Q: A glutamate on a loop, just past a pair of helical leucines, marks this site on the target, ribonuclease VapC.

The target reads: MTIYYLDTSAALKLLIEEDESEPLAQWLNQTVSHSPDSAGDIALCSSFLLSTELHCAARRRRELDEEAVATLLSGVELVDVSREHLLNAAGDSAGLRSADAIHLTVALDIRSDALLTYDREMRIAARRRGLGVVAPA

The starting minibinder reads: MTEKEKKEFEIFKRHIKKGIYLYFIFGELIRSISEEDFQELIKALEERYGPGSKKFKNFKENLISIRNQ

Predicted complex (target, then binder):
């Protein structure tokens, strides 16, 4: 099982047409959209923090479609954020913003093979922890 | 189409028309719908991006590839 962890920066590119949106979509279409016969070799994961971030963002940004947010979240395996995740994220010395530190902590806890992100500080922090990084361009 | 498939089909058409990039979630739908309904998705894609555009060509190829899986 290969686990890709989706962070907020990558999720937004799927929901709003921006630079790298097309390469990201192409990569996901080739990597994740498998027939039932080959299903289960790849998981696209995130945490419930993503759900909060996207729903809150959709209330503030008219270009962010609530139906699309719900659709994306239905196709991503969301992991609970625990007290231990929050405590571990708080101890992280990488200098990440709080949401990013929580995402990275959860990604590491579930033993993700790669982080799907376009955030520069997230990419650097992930690689220092031995976590792969995917940012199709 | 089942009622569930009809709902998903309409959602996916709306996403194509809005430039929303969630095609990978709709793989089962893309494989299961009739050729006529599939051509409706291609038409929506063409209307969004234009028949001569690189985006139309690339996303059309994606839909066809997903459908043939």
């Amino acid at each position: 099982m290969t686990i890709y962890y989706l962070d907020t920066s990558a999720a937004l590119k799927l929901l709003i047409e921006e630079d790298e949106s097309e390469p990201l979509a192409q990569w996901l279409n080739q990597t994740v959209s498998h027939s039932p016969d080959s299903a289960g070799d790849i998981a696209l994961c995130s945490s419930f923090l993503l759900s909060t971030e996207l729903h809150c963002a959709a209330r503030r940004r008219r270009e962010l479609d609530e139906e699309a947010v719900a659709t994306l979240l239905s196709g991503v395996e969301l992991v609970d954020v625990s007290r231990e995740h929050l405590l571990n994220a708080a101890g992280d010395s990488a200098g990440l913003r709080s949401a990013d530190a929580i995402h990275l902590t959860v990604a590491l806890d579930i033993r993700s093979d790669a982080l799907l992100t376009y955030d520069r500080e997230m990419r650097i922090a992930a690689r220092r922890r031995g976590l792969g990084v995917v940012a199709p361009a | 189409m089942t009622e569930k498939e009809k709902k998903e089909f309409e959602i996916f058409k709306r996403h194509i028309k809005k430039g929303i990039y969630l095609y990978f979630i709709f793989g089962e739908l893309i494989r299961s719908i009739s050729e006529e309904d599939f051509q409706e998705l291609i038409k929506a894609l063409e209307e969004r991006y234009g028949p001569g555009s690189k985006k139309f060509k690339n996303f059309k190829e994606n839909l066809i590839s997903i459908r043939n899986q």

How are substitutions in the binder judged?

A: Each trial is compared with the reference, the best design so far. All structures and outcomes here are predictions, with no measurements behind them.

Q: Binder N58 hydrogen-bonds to target E22. Would N58D hurt how the binder sticks?

A: No, likely no real effect, so N58 stays. D58 trades the hydrogen bond for a negative charge near E22, which this spot apparently tolerates.

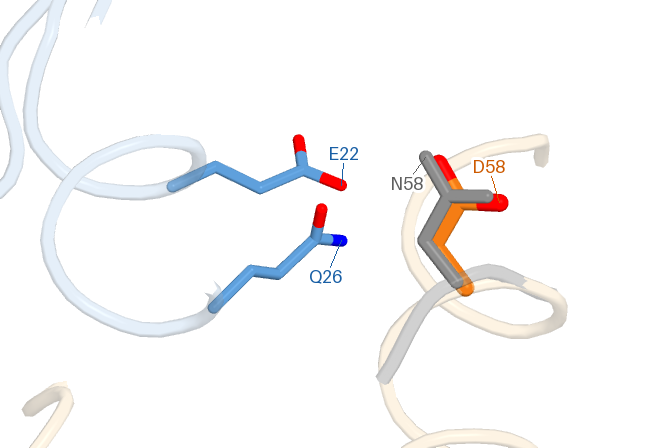
N58D near target E22 and Q26, with the old side chain gray, the new one orange and target residues blue. Only one of the repeated predictions is pictured each time, with dashes for its possible hydrogen bonds; the text follows the consensus of the predictions, so the two can differ.

Q: Binder F59 rests against target E22 and A25. Tell me if F59Y compromises binding.

A: No, predicted binding is intact, and the reference stands. Y59 keeps E22 but leaves A25, and its hydroxyl finds no target partner, so it seems to add little.

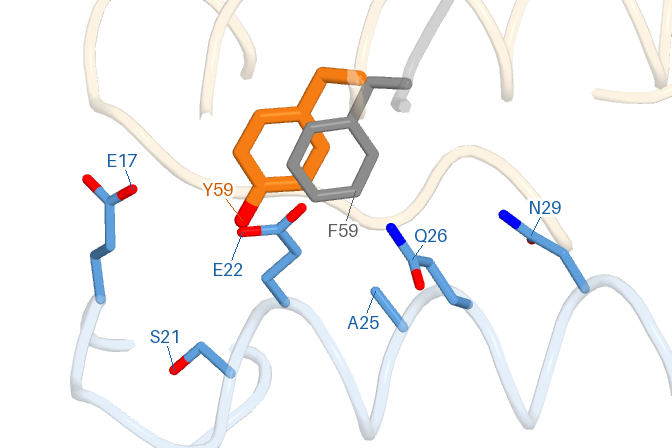
F59Y beside target E22 and A25.

Q: Binder K18 forms a salt bridge with target D65, while G19 and Y23 only graze target E17 and N29, respectively. I'm thinking about K18R, G19K and Y23W. Worth it?

A: Probably not; binding is predicted to fall. R18 keeps the bridge, W23 stays peripheral, and K19 lies against E17, which loses its bridges to binder R48 and K55. The new lysine may displace them, though its effect isn't isolated.

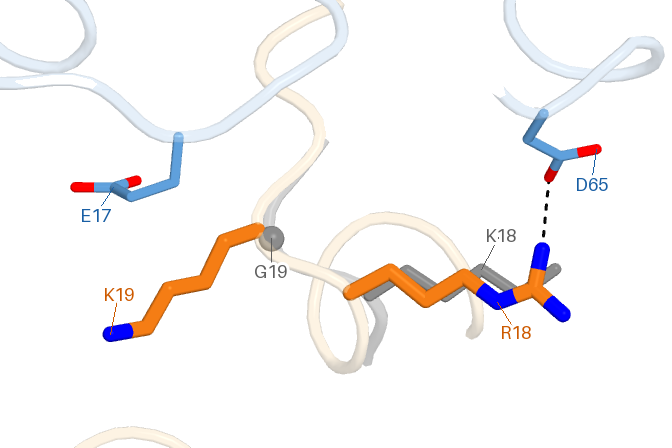
K18R and G19K with target E17 and D65.

Q: Binder I20 touches target D65 and A68, F24 nestles among target L14, L28, V32, S33 and L44, and F26 meets target T71. Could you check whether I20L, F24T and F26D give the target a stronger partner?

A: No, a far weaker one is predicted. The binder cannot be placed reliably, so its new contacts are unknown. Replacing both rings with small polar groups plausibly removes too much hydrophobic surface.

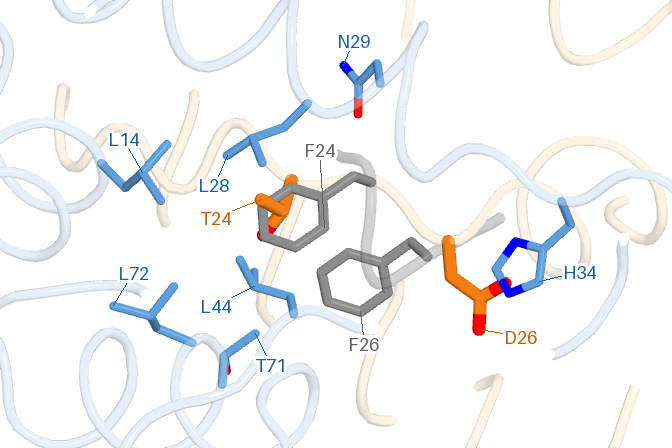
F24T and F26D with target L14, L28, L44 and T71.

Q: Binder R14 pairs with target E67, L22 sits among target L15, A68, T71 and L72, and N58 bonds to target E22. Would R14N, L22Y and N58H hurt?

A: Yes, they're predicted to hurt badly. N14 loses steady contact, H58 bonds to target E22 and Q26, and Y22 reaches target L14, L72 and the A68 backbone. Binder Y21 loses its backbone hydrogen bond to target L14, so the bulkier Y22 may be distorting the binder's loop.

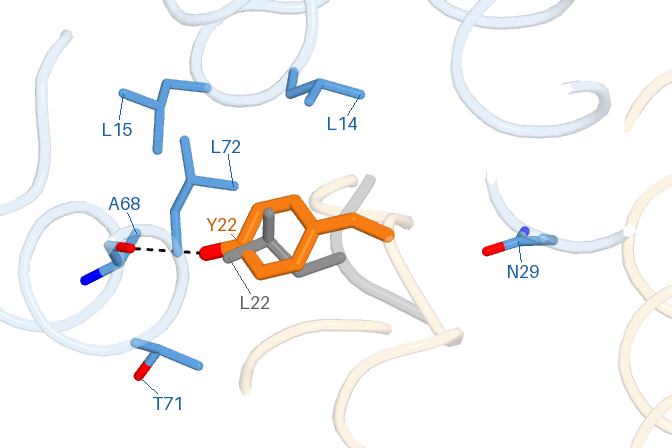
L22Y among target L14, L15, A68 and L72.

Q: Binder F24 fills the hydrophobic patch, K55 bridges to target E17 and touches E22, and I66 leans on target N29 and S33. Tell me if F24T, K55Q and I66Q compromise binding.

A: Yes, predicted binding is severely compromised, and no trustworthy arrangement of the complex emerges. That has now happened twice with F24T, which casts suspicion on threonine there without isolating it.

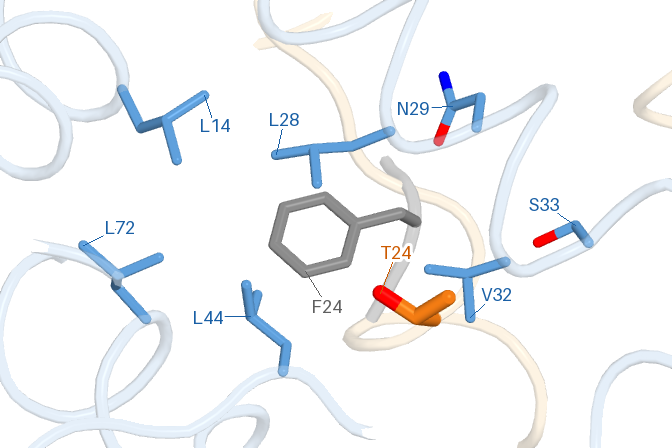
F24T facing target L14, L28, V32 and L44.

Q: Binder I11 touches target E67, and N62 hydrogen-bonds to target Q26 and N29. Are I11K and N62Q worth it?

A: Probably, yes. A gain in binding is predicted, and both enter the reference. K11 still touches E67, Q62 lies along Q26 while bonding to N29, and binder H15 gains contacts with target E67 and T71. Either a positive charge near E67 or glutamine's longer reach could be responsible.

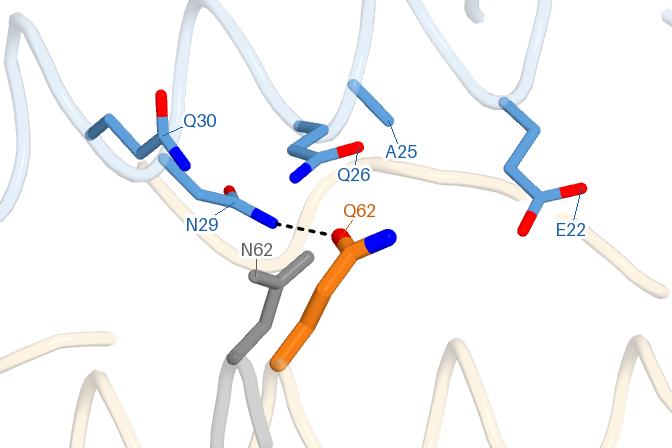
N62Q beside target Q26 and N29.

Q: Binder F24 occupies the patch around target L28, I25 covers target T71, L72 and G75, and N58 bonds to target E22. Do F24W, I25F and N58H make a stronger partner than the reference?

A: No, a much weaker one is expected. W24 loses target L44, F25 loses T71, and H58 turns from E22 to target Q26. The enlarged neighbors may be too bulky to settle together, though histidine could also contribute.

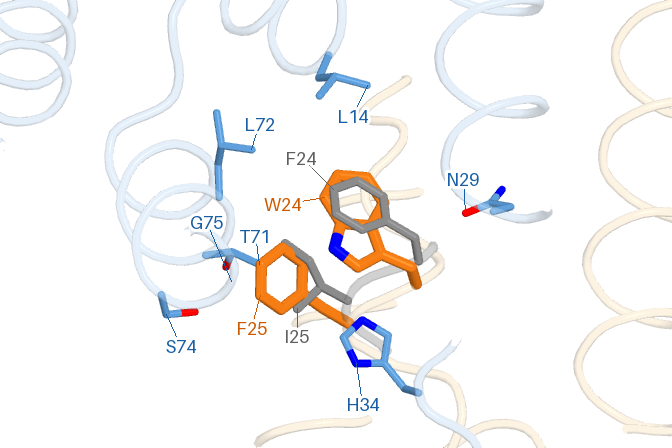
F24W and I25F with target L14, N29, L72 and G75.

Q: Binder H15 contacts target E67, A68 and T71. Binder Y21 bonds to target E17 and the L14 backbone, and Q62 meets target Q26 and N29. Would H15N, Y21P and Q62N hurt?

A: Yes, they're predicted to hurt. N15 hardly reaches the target, N62 keeps only N29, and P21 touches target A25 and bonds to N29 instead of L14 and E17. Proline has neither a backbone NH nor a hydroxyl, which may explain part of the loss.

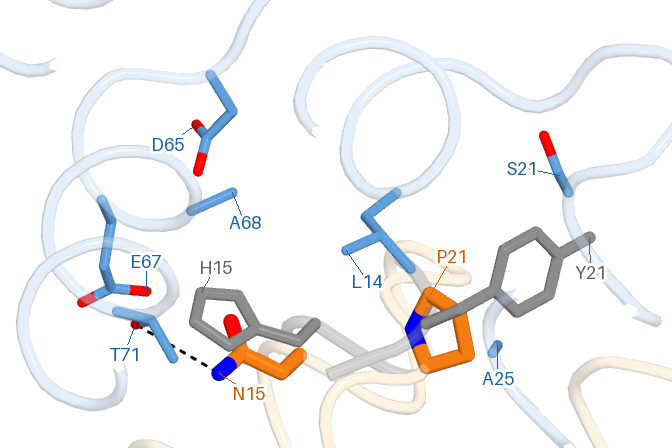
Y21P and H15N with target L14, A25, E67 and T71.

Q: Binder F12 has no stable target contact, H15 lies on target E67, A68 and T71, and Y23 skims target N29. Tell me if F12L, H15F and Y23A compromise binding.

A: They don't; they're predicted to strengthen it, and all are carried forward. F15 covers the same residues without histidine's hydrogen bond to T71, L12 and A23 contribute little contact, and binder I20 gains target L15. A more hydrophobic ring may suit the surface around A68, but the credit belongs to the set.

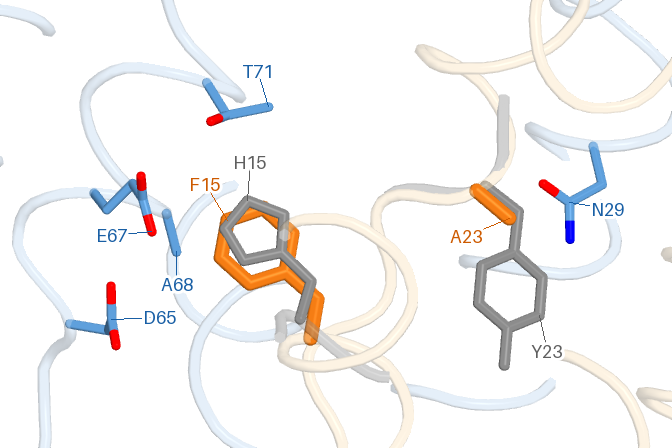
H15F and Y23A with target N29, E67, A68 and T71.

Q: Binder F59 now touches just target E22. I'm thinking about F59N. Worth it?

A: Probably, yes. Predicted binding improves, and N59 joins the reference. It scarcely reaches E22, and binder R14 loses a bridge to target D65, so the contacts don't explain the gain. Perhaps a small, neutral, polar group suits this acidic edge better than a ring.

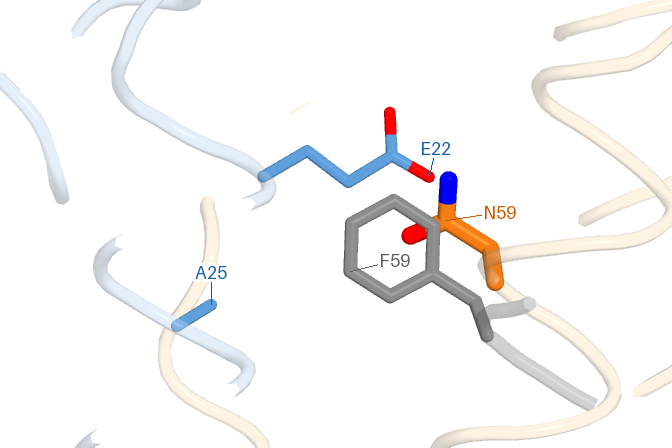
F59N near target E22 and A25.

Q: Binder F26 rests on target T71, and N59 brushes target E22. Could you check whether F26N and N59K give the target a stronger partner?

A: No, a far weaker one is predicted. K59 forms salt bridges with target E17 and E22, but N26 loses its hold and binder L22 leaves target L15. The new charge pairs apparently cannot make up for lost packing, or the lysine carries a cost of its own.

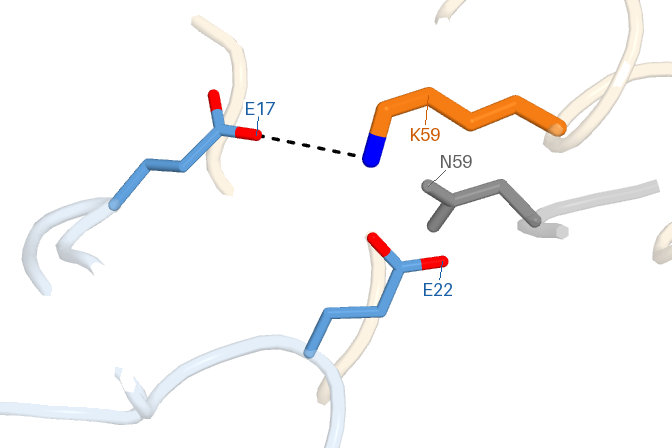
N59K with target E17 and E22.

Q: Binder Y21 spreads over target L14, E17, S21, E22 and A25, bonding to E17 and the L14 backbone. Would Y21E hurt?

A: Yes, it's predicted to hurt. E21 preserves the backbone bond but gives up the bond to E17 and the packing against both glutamates. It also puts a negative charge near E17, so repulsion probably compounds the loss of the ring.

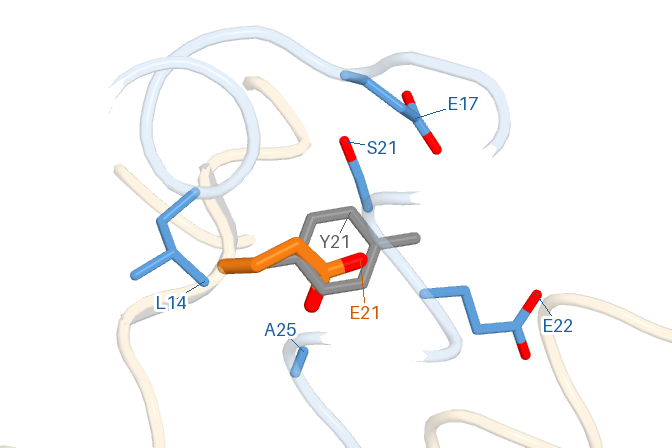
Y21E among target L14, E17, S21, E22 and A25.

Q: Binder F15 covers target E67, A68 and T71, F24 contacts target L14, L28, N29, V32 and L44, and E28 grazes target P36. Tell me if F15I, F24L and E28Y compromise binding.

A: Yes, computed binding drops sharply. I15 keeps only A68, L24 sits against target L28 and H34, and Y28 finds no lasting partner. Binder I20 also loses its packing, suggesting that the substitutions together unseat a broad stretch of the interface.

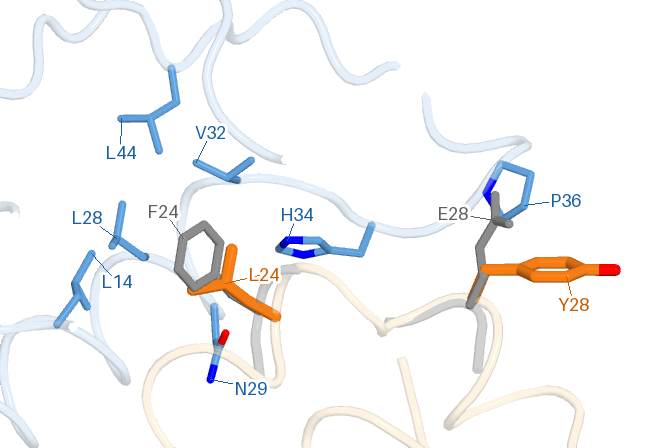
F24L and E28Y with target L28, H34 and P36.

Q: Binder F24 sits in that same patch, its backbone bonded to target N29, and I25 covers target T71, L72 and G75. Are F24I and I25M worth it?

A: Not for binding; no real change is expected, and the reference stays. I24 touches only target L28 and N29, while M25 keeps isoleucine's partners. A ring at 24 thus seems dispensable here, perhaps because flexible methionine helps the pair fit.

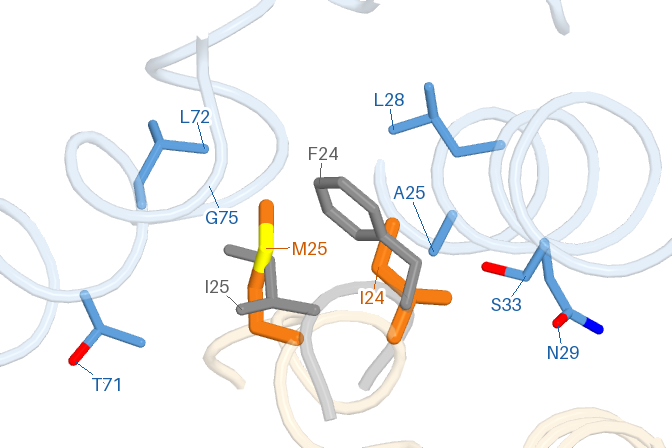
F24I and I25M with target L28, N29, T71, L72 and G75.

Q: Binder I20 touches target L15, D65 and A68. Does I20V make a stronger partner?

A: No, an equivalent one is predicted, so I20 remains. V20 lets go of D65 but retains L15 and A68, probably the contacts that matter more to a hydrophobic side chain.

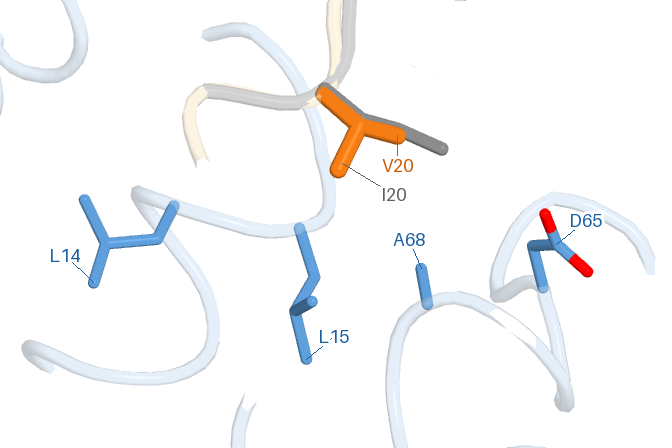
I20V beside target L15, D65 and A68.

Q: Binder R14 makes a salt bridge with target E67. Would R14Y hurt?

A: No, likely no real effect, and it isn't adopted. Y14 leans on target D65 and hydrogen-bonds to it, while binder K11 takes up a bridge to E67, which may compensate.

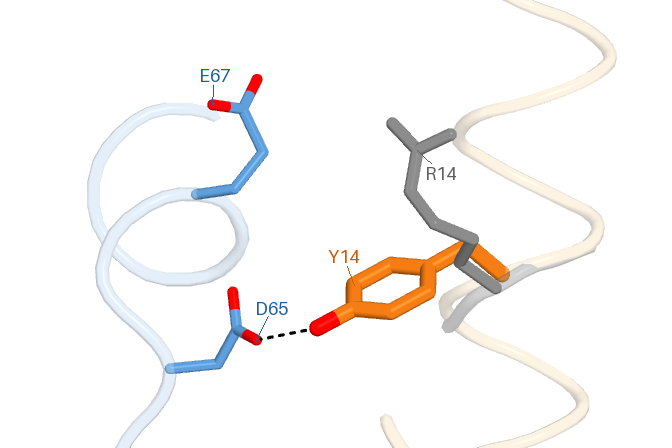
R14Y with target D65 and E67.

Q: Binder Y21 bonds to target L14 and E17, E28 just reaches target P36, and N68 has no regular partner. Tell me if Y21P, E28K and N68K compromise binding.

A: Yes, modelled binding is compromised. P21 lies along target L14 through E17 and S21 but lacks tyrosine's hydrogen bonds. K28 bridges to target D37, K68 stays free, and binder F24 and I25 lose some packing. Proline is again a plausible cause, though never tested alone.

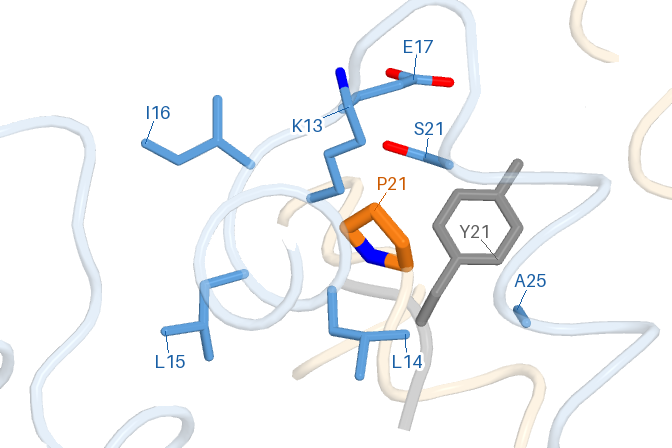
Y21P beside target L14, L15, I16, E17 and S21.

Q: Binder K18 and K55 form salt bridges with target D65 and E17, respectively. I'm thinking about K18D and K55V. Worth it?

A: Not for binding; little change is expected, so neither is kept. Both bridges vanish, with D18 near the like-charged D65 and V55 only skimming target E22. Binder R14 picks up D65, suggesting that neighboring charges can cover for one another.

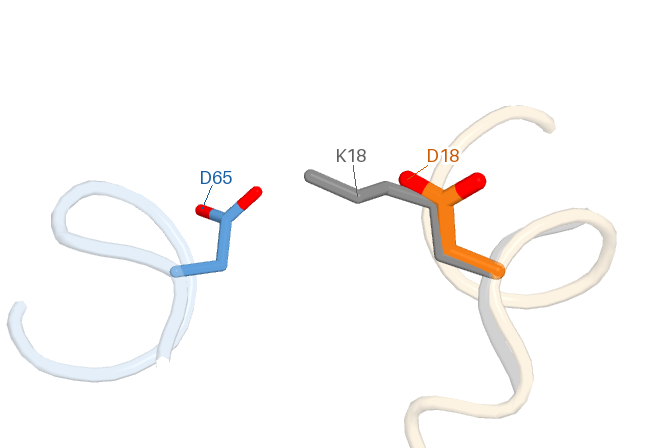
K18D near target D65.

Q: Which design is best overall?

A: The one carrying I11K, F12L, H15F, Y23A, F59N and N62Q. It is predicted to bind far better than the start, with a well-defined modelled interface.

Its sequence is: MTEKEKKEFEKLKRFIKKGIYLAFIFGELIRSISEEDFQELIKALEERYGPGSKKFKNNKEQLISIRNQ

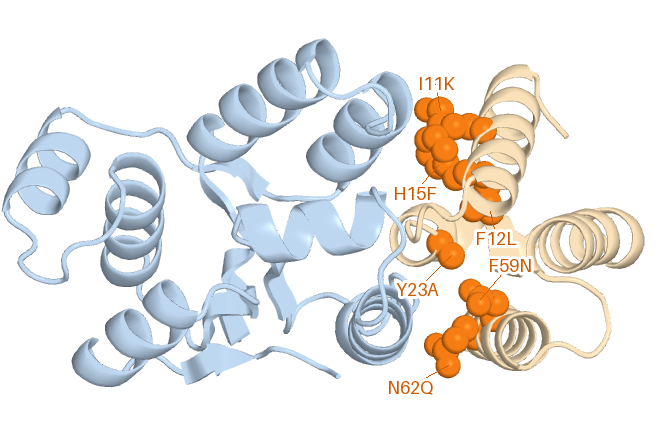
The final complex, with the target pale blue, the binder pale orange and side chains that differ from the start as orange spheres.

Q: What does this target want from a binder?

A: The predictions favor a largely hydrophobic center at binder positions 20 to 26, set against the target's leucine-rich surface. That means isoleucine or valine at 20, tyrosine at 21 bonding to target E17 and the L14 backbone, and leucine at 22. Phenylalanine and isoleucine suit 24 and 25, although isoleucine paired with methionine does about as well, and F26 covers target T71.

Around that center, they favor small, neutral asparagine at binder position 59, the only gain traced to a single substitution. Binder K11, F15 and Q62 each belong to a favorable combination. Individual salt bridges from binder positions 14, 18 and 55 look replaceable.

They disfavor glutamate at binder position 21. With less certainty, since these come in combinations, they also warn against lysine at 19, proline at 21, tyrosine at 22, threonine or leucine at 24, enlarging 24 and 25 together, small polar residues at 26, and histidine at 58. Above all, they favor preserving the central packing over adding salt bridges at the rim.